Designing a minibinder against a DUF3156 family protein

The target is a DUF3156 family protein from Bacillaceae.

Target sequence: MGIYSIIDNRAWNSLKLVTDQFNAFTTVTRTDINRIELDAEKIGIKSMYSSYKVMNKWMGRVYIFKWHCFIEDSALPHNQTIKLQYRGKLFGEKIPEFTSKHELATKLNKDPEIIKICKAIDFEKLELSYSKRDNGWNIEIWPNYGDFIWMLIPPVRYFRKPNDVEIQQTIQLVQRIRDVFTS

Starting binder sequence: SEEEKEKRLRLIKELLREEVDQDTEYLGDDPEENEKVKEAINEAKDIDELIAVFKKFLRRVMRNHSKKIDLKAVEDRLRKIYDSEDEDEFLENL

Structure prediction before any mutation:
Amino acid sequence: MGIYSIIDNRAWNSLKLVTDQFNAFTTVTRTDINRIELDAEKIGIKSMYSSYKVMNKWMGRVYIFKWHCFIEDSALPHNQTIKLQYRGKLFGEKIPEFTSKHELATKLNKDPEIIKICKAIDFEKLELSYSKRDNGWNIEIWPNYGDFIWMLIPPVRYFRKPNDVEIQQTIQLVQRIRDVFTS
Amino acid sequence: SEEEKEKRLRLIKELLREEVDQDTEYLGDDPEENEKVKEAINEAKDIDELIAVFKKFLRRVMRNHSKKIDLKAVEDRLRKIYDSEDEDEFLENL
């Protein structure tokens, strides 16, 4: 077993450490080495699981923590994508804004609680993709916590767990998005 | 123990050979030169020789790609991993 196999195993344990902190809201079940499911019905959506996107780098490996959520919504005629962007000014807070080719991003931008959460967590990525075939939204969240980084050059070892507020706000975010799209 | 240090030497060699392959793959350096580096890694008899071979390789990477690499930091980390007292410390030092 090589050194990268050892590092991979530490990353799989780190995935569990982060996801288990959500036990306050729902049941957490590992279904694969790189996939941990939440009982999403307890939080009001169809499915939610965590996994690492593994990125091989010269002299290292980066494990990007992702939430993958599915929210049912049968009302839309076409596939579409909504992306969160942060529009920065030199001296102020960056302003979160959902963008899309379609008007639906406006509903998210008008929800003050969603915007407040986006300011508080400062997401690395938040993307919503509607699938007409599956009648729902696939939501990918890179929440700026949970990443695991191992580098020999430069010598880096990094892992950060979310705090209690970030945990609560992650759950509230997906619940608020559900409310916007299904009400 | 001596058995643990032999295992660690083998593991570090395996890691460094993989990093040499990644230099070809990601930075585009000459695969024939990198095969010679991997051969020298295989032939290193102790951690001192291994570090010397790898630092020579890294100096080439710095020249070829105008990269700044802290060779002392790399050496210190590899020695710390190799010189671990037991398996628990080895894993912690990784």

All structures and binding effects described here come from a computer model, and none has been measured.

Trial 1 is Y26F+L27Y+L58P+I69V. All four original binder residues touch target W58, with Y26 also reaching K57, and L58 and I69 reaching I153. What happens to affinity?

Prediction: It falls steeply. Of the four, only V69 keeps a steady contact, with W58. Proline probably disrupts the binder's third helix, though the other replacements may share the blame.

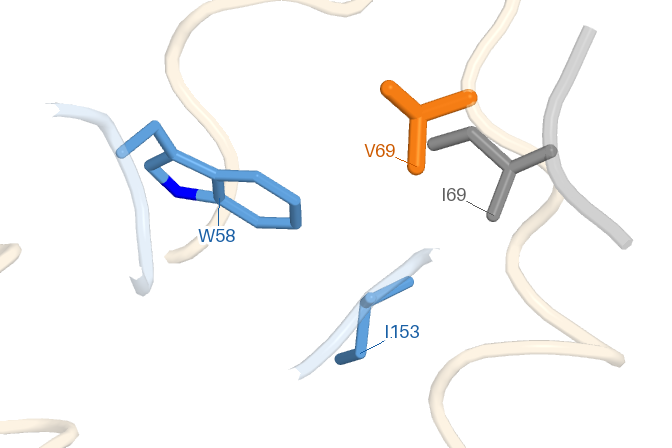
I69V beside target W58 and I153, with the old side chain gray, the new one orange and target residues blue. Throughout, dashed lines are the polar contacts of just the one model drawn; some don't hold up in repeat predictions, and the text doesn't count them.

Trial 2 tries E19R+L27M+E92R+L94Q on the starting design. Binder E19 hydrogen-bonds to target Y4, W58 and M59, L27 touches W58, E92 bonds through its backbone to R157, and L94 lies against I3 and I6. Is there any binding penalty?

Prediction: Yes, a heavy one, and the model cannot place the binder reliably. Two new positive charges near an arginine-bearing surface, and a polar group on a greasy patch, are plausible causes.

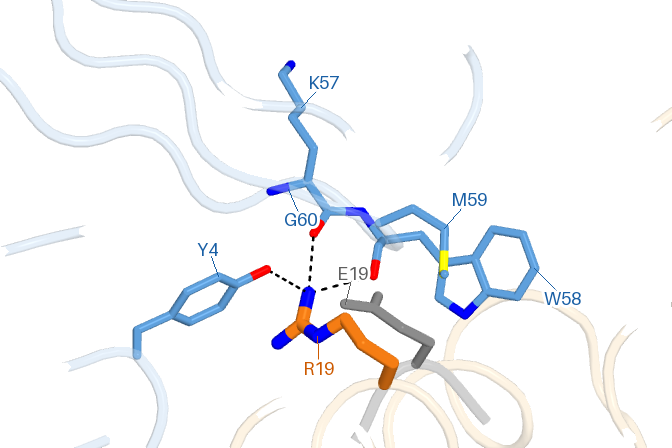
E19R with target Y4, K57, W58, M59 and G60.

Trial 3 is Q22R+L94I. Binder Q22 touches target W58 and bonds to the M59 backbone, while L94 covers I3 and I6. Would the complex be more or less stable?

Prediction: More stable, making this the best design so far. R22 hydrogen-bonds to target Y4, N56 and the backbones of K57 and G60, while still touching W58. I94 adds contact with I7 and a backbone bond to R10. Arginine's reach and multiple hydrogen-bond donors may outweigh its closeness to the positive target R61, but either replacement could be responsible.

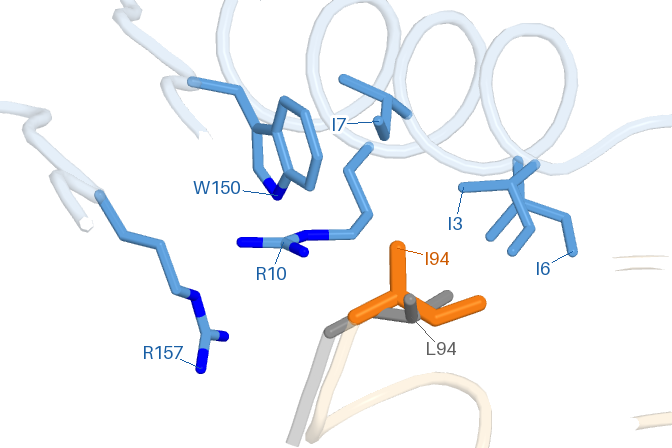
L94I with target I3, I6, I7, R10, W150 and R157.

Trial 4 adds L15M+E92A. Binder L15 touches target I3, Y4 and W150, and E92 has a salt bridge and a backbone bond to R157. Is this variant worth pursuing?

Prediction: Not for binding, which is about unchanged, so it is set aside. M15 loses W150 and A92 keeps only the backbone bond, while binder E18 gains a salt bridge to target R61. The charge at 92 appears dispensable here.

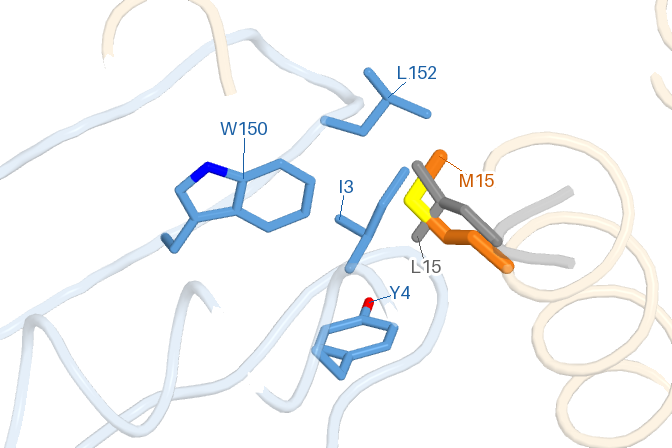
L15M with target I3, Y4, W150 and L152.

Trial 5 is R22Q+R77K+I94F. Binder R22 holds its hydrogen-bond network, R77 lies against target W150, L152 and R157, and I94 covers I3, I6 and I7. Does this leave binding intact?

Prediction: No, it impairs it badly. Q22 keeps just a bond to the target M59 backbone, K77 touches only P155, and F94 loses I6. Dismantling the network at 22 is a likely contributor.

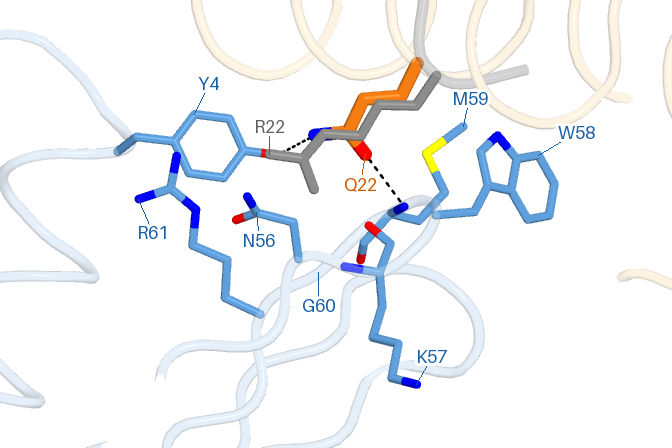
R22Q with target Y4 and the stretch from N56 to R61.

Trial 6 introduces E14Q+E19M+F54Y+D76N. Binder E14 grazes target G2, E19 bonds to Y4 and touches M59, F54 also touches M59, and D76 has no lasting contact. How does affinity respond?

Prediction: It rises, and this becomes the best design so far. M19 lies against target M59 and L152, and Y54 moves to I153, while Q14 and N76 remain peripheral. Binder E18 also pairs with target R61. Methionine plausibly suits these hydrophobic neighbors better than a charged glutamate, though its effect is not isolated.

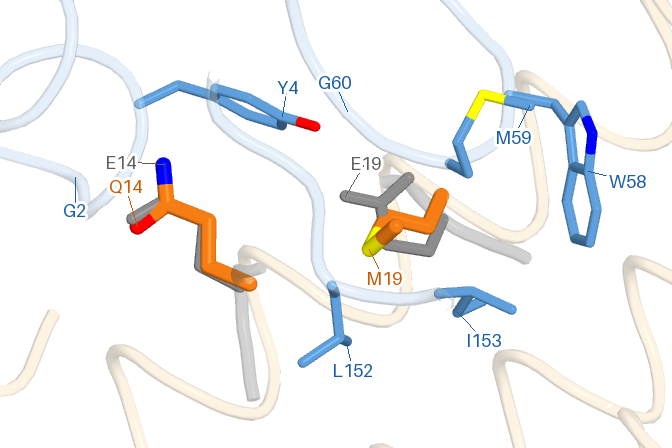
E19M and E14Q with target residues including G2, Y4, M59 and L152.

Trial 7 is E18D+E35R+R77K+I94F. Binder E18 touches target Y4 and pairs with R61, E35 makes no steady contact, R77 meets L152, P155 and R157, and I94 covers I3, I6 and I7. Do these replacements cost any binding?

Prediction: Yes, there is a penalty. D18 bonds to Y4 but loses the salt bridge, perhaps because it is shorter. K77 rests only on P155, and R35 stays off the target. F94 adds contact with W150, yet binder L15, L58 and L78 each lose a contact, suggesting a poorer overall fit.

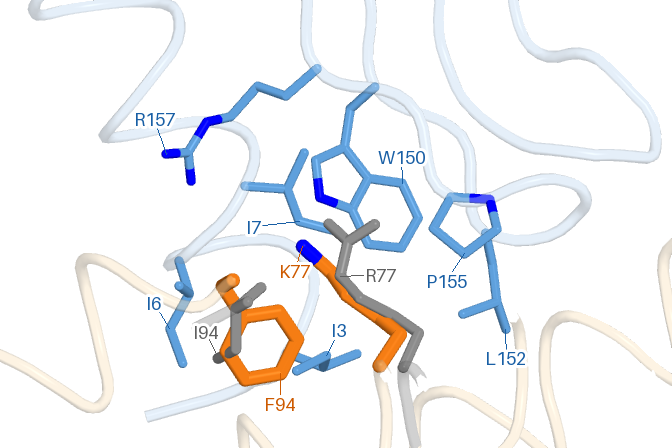
I94F and R77K with target I3, I6, I7, W150, L152, P155 and R157.

Trial 8 is L15I+A73L. Binder L15, in the first helix, touches target I3, Y4 and W150, and A73, in the fourth, sits against P155. Does the complex gain or lose stability?

Prediction: It loses a great deal, and no dependable binding arrangement emerges. Leucine may be too large beside P155, or isoleucine's branch near the backbone may fit badly at 15.

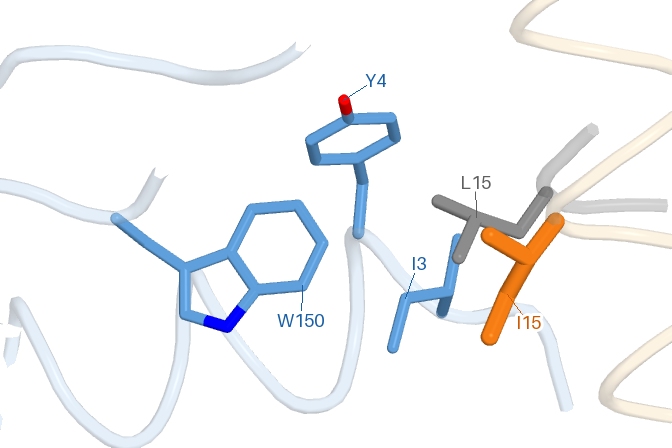
L15I with target I3, Y4 and W150.

Trial 9 is Y26R+Y54L+L78D+E92L. Binder Y26 lies along target N56, K57 and W58, Y54 touches I153, L78 touches L152, and E92 bonds through its backbone to R157. Is this one worth taking further?

Prediction: No, it binds far worse, and its position on the target is uncertain. Aspartate puts a charge against hydrophobic L152, and arginine replaces a flat ring beside positive K57. Either could be costly.

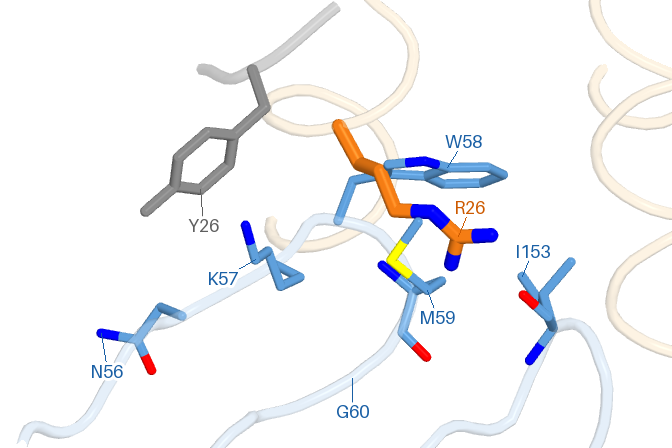
Y26R, with the variant overlaid on the earlier design's pose, near target N56 through G60 and I153.

Trial 10 is E18R+D23Q+L58I+A73Y. Binder E18 pairs with target R61, D23 brushes W58, L58 touches I153, and A73 meets P155. Does binding survive?

Prediction: It is severely impaired, with no trustworthy docking. R18 would turn attraction to R61 into repulsion, and tyrosine may crowd P155.

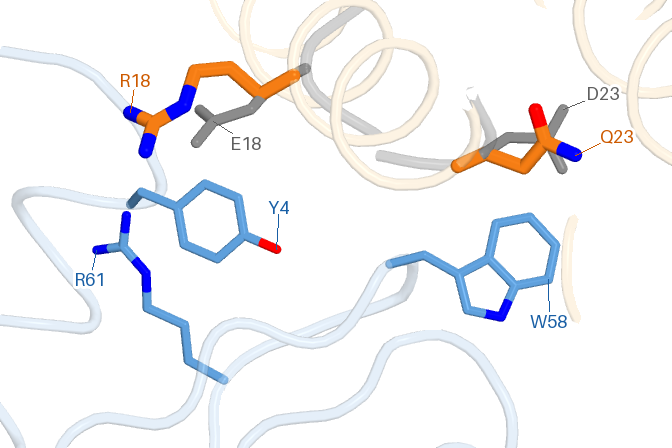
E18R and D23Q with target Y4, W58 and R61.

Trial 11 is R77I+L78F, two neighbors in the binder's fourth helix. Both originals touch target L152, and R77 also reaches P155 and R157. Which way does affinity move?

Prediction: Sharply down. Both new residues touch L152, but position 77 loses its other partners, binder A73 leaves P155, and V74 leaves L152. The altered shapes probably unseat this helix, even though both are hydrophobic.

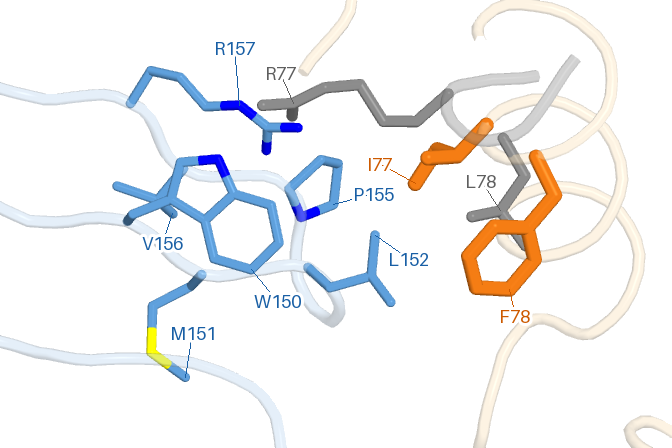
R77I and L78F with target W150, M151, L152, P155, V156 and R157.

Trial 12 is L58Y+I94Y. Binder L58 touches target I153, and I94, at the chain's end, covers I3, I6 and I7. Is there a price in binding?

Prediction: Yes, a large one, and the model finds no convincing complex. Tyrosine's bulk and hydroxyl may be hard to accommodate at either hydrophobic site.

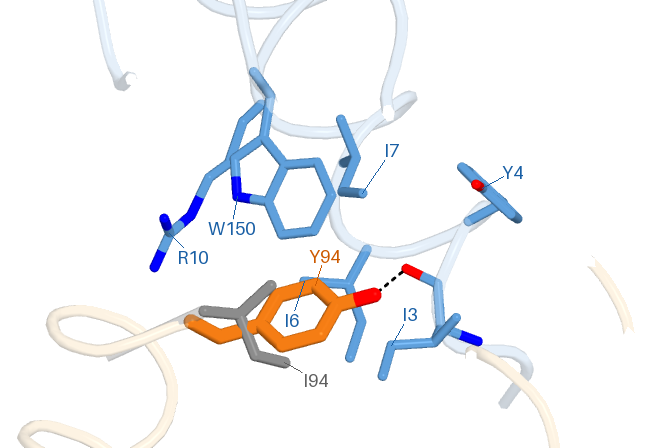
I94Y with target I3, Y4, I6, I7, R10 and W150.

Trial 13 is R22Q+A73L+L91I+I94T. Binder R22 bonds to target Y4, N56, K57 and G60, A73 meets P155, and L91 and I94 both touch I6. Would the complex be stronger or weaker?

Prediction: Much weaker, with the binder's placement unresolved. R22Q and A73L each recur from an earlier large loss, and threonine offers less hydrophobic surface at 94, so there are several suspects.

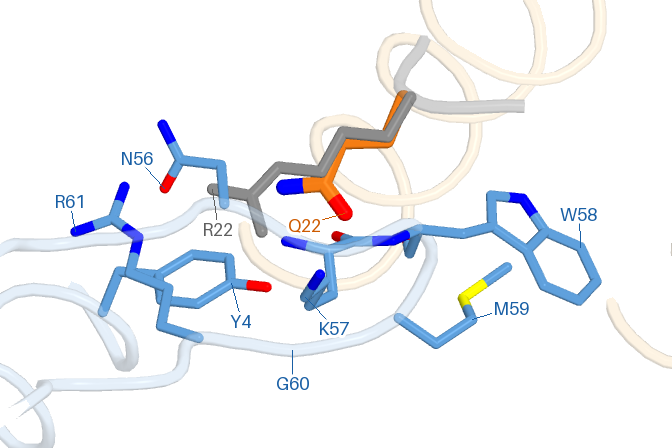
R22Q with target Y4, N56, K57, W58, M59, G60 and R61.

Trial 14 is M19V+A73W. Binder M19 reaches target M59 and L152, while A73 sits against P155. Does this pair merit pursuit?

Prediction: No, it binds much worse and cannot be positioned with confidence. Valine may be too short to replace methionine, and tryptophan is another large side chain where alanine seems to fit closely.

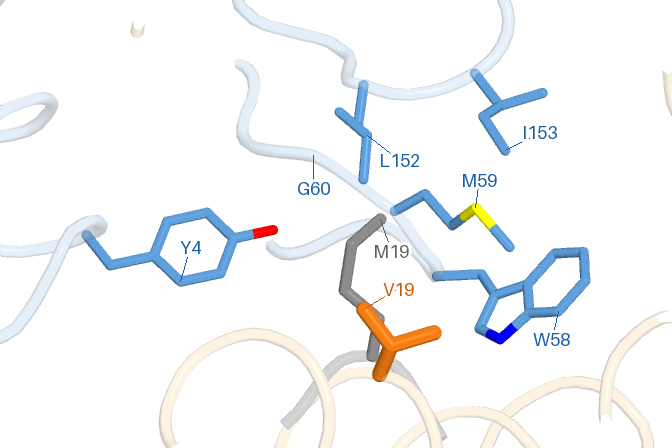
M19V with target Y4, W58, M59, G60, L152 and I153.

Trial 15 is L27F+L91F. Binder L27 touches target W58, and L91 touches I6 and bonds through its backbone to R10. Is binding preserved?

Prediction: No, it suffers greatly. Both phenylalanines keep those contacts, while a few are gained and lost elsewhere, including the loss of binder Y26's bond to target N56. The contacts do not clearly explain so large a drop.

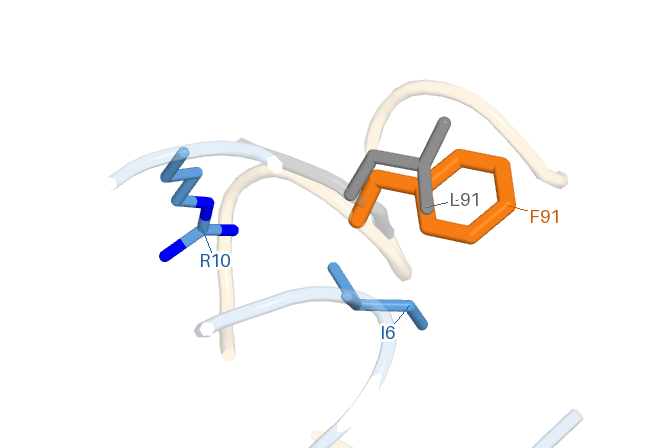
L91F with target I6 and R10.

Trial 16 is R63K+S66N+R77K. Binder R63 and S66 have no lasting target contacts, while R77 touches L152 and P155 and lies against the similarly charged R157. What becomes of affinity?

Prediction: It rises, giving a new best design so far. K77 keeps L152 and P155 and is no longer close to R157, while K63 and N66 stay off the target. Binder M19 gains target Y4, and I94 gains W150. Reduced repulsion may help, but R77K also appears in two losing variants, both with I94F and both without its L152 contact, so any benefit seems to depend on context.

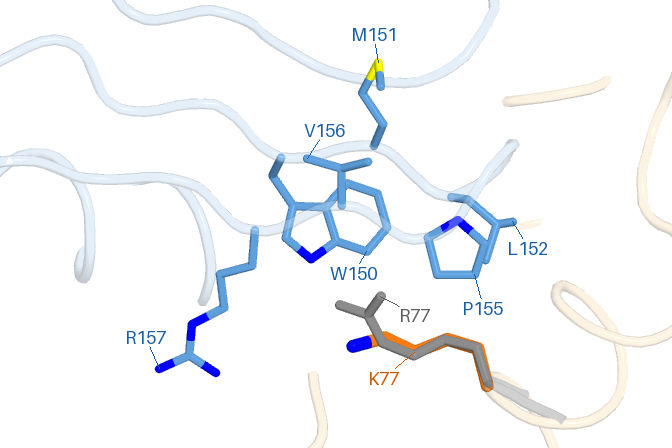
R77K with target W150, M151, L152, P155, V156 and R157.

Trial 17 is I12Y+L15I+Y26I+E92K. Binder I12 grazes target I3, L15 touches I3, Y4 and W150, Y26 lies along N56 through W58, and E92 pairs with R157. Is any binding given up?

Prediction: Yes, a great deal, and no reliable bound arrangement remains. Isoleucine lacks Y26's ring and hydroxyl, lysine could repel R157, and L15I again accompanies a large loss.

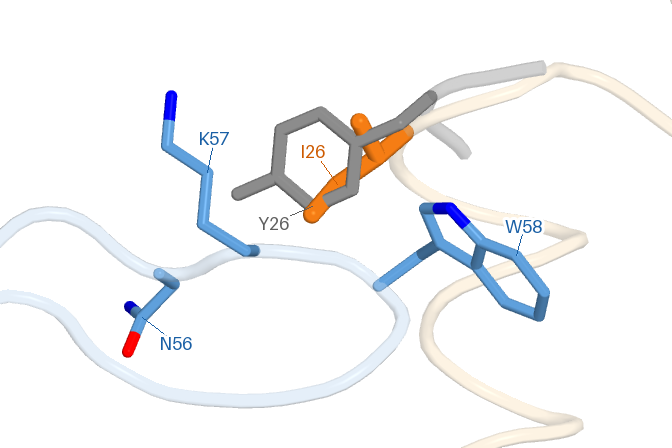
Y26I with target N56, K57 and W58.

Trial 18 is L11K+A73D+I94V. Binder L11 touches target I3, A73 meets P155, and I94 covers I3, I6, I7 and W150. Would stability go up or down?

Prediction: Down. K11 keeps I3 and adds a bond to the target M1 backbone, and D73 stays on P155. V94 keeps its backbone bond to W150 but no longer rests against it. Less hydrophobic coverage and two charges at nonpolar contacts may explain the decline.

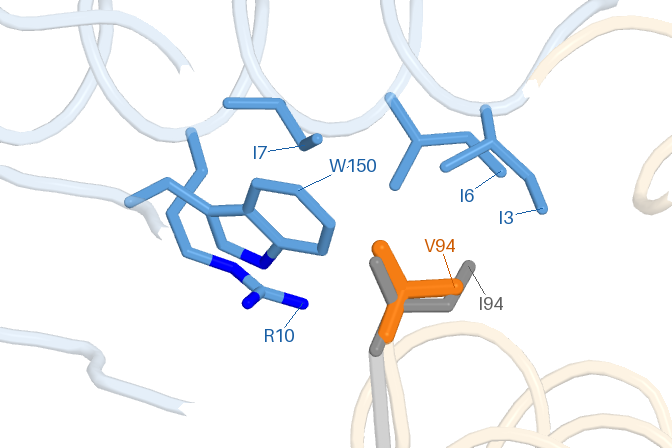
I94V with target I3, I6, I7, R10 and W150.

The best design overall comes from trial 16 and carries E14Q+E19M+Q22R+F54Y+R63K+S66N+D76N+R77K+L94I. Its interface is modelled with confidence, and it is predicted to bind far better than the starting design.

Final binder sequence: SEEEKEKRLRLIKQLLREMVDRDTEYLGDDPEENEKVKEAINEAKDIDELIAVYKKFLRRVMKNHNKKIDLKAVENKLRKIYDSEDEDEFLENI

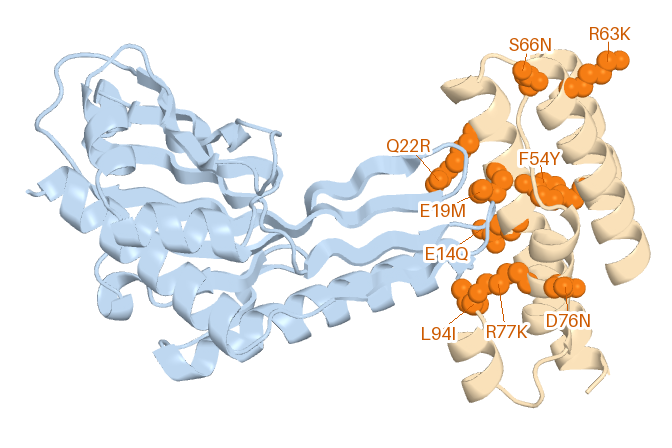
The final complex, with the target pale blue, the binder pale orange and side chains that differ from the start as orange spheres.

The predictions favor closely fitted hydrophobic side chains across three areas of this target, although every trial combines replacements, so individual preferences are inferences. The helix bearing target I3, Y4, I6 and I7 is covered by binder leucines at 11, 15 and 91 and isoleucine at 94. Target W58 is surrounded by binder R22, Y26, L27, V61 and K67. The loop bearing target L152, I153 and P155 meets binder I69, A73, V74, K77 and L78, with a long, flexible methionine at 19 linking L152 to Y4 and M59.

Among polar contacts, the predictions favor arginine at binder position 22 for its hydrogen bonds, tyrosine at 26, and glutamate at 18 opposite target R61. Lysine at 77 works in the final setting, and the salt bridge from 92 appears optional. They argue against enlarging A73, putting aromatic rings at 27, 58, 78, 91 or 94, using isoleucine at 15 or proline at 58, and placing positive charges at 18, 19 or 92.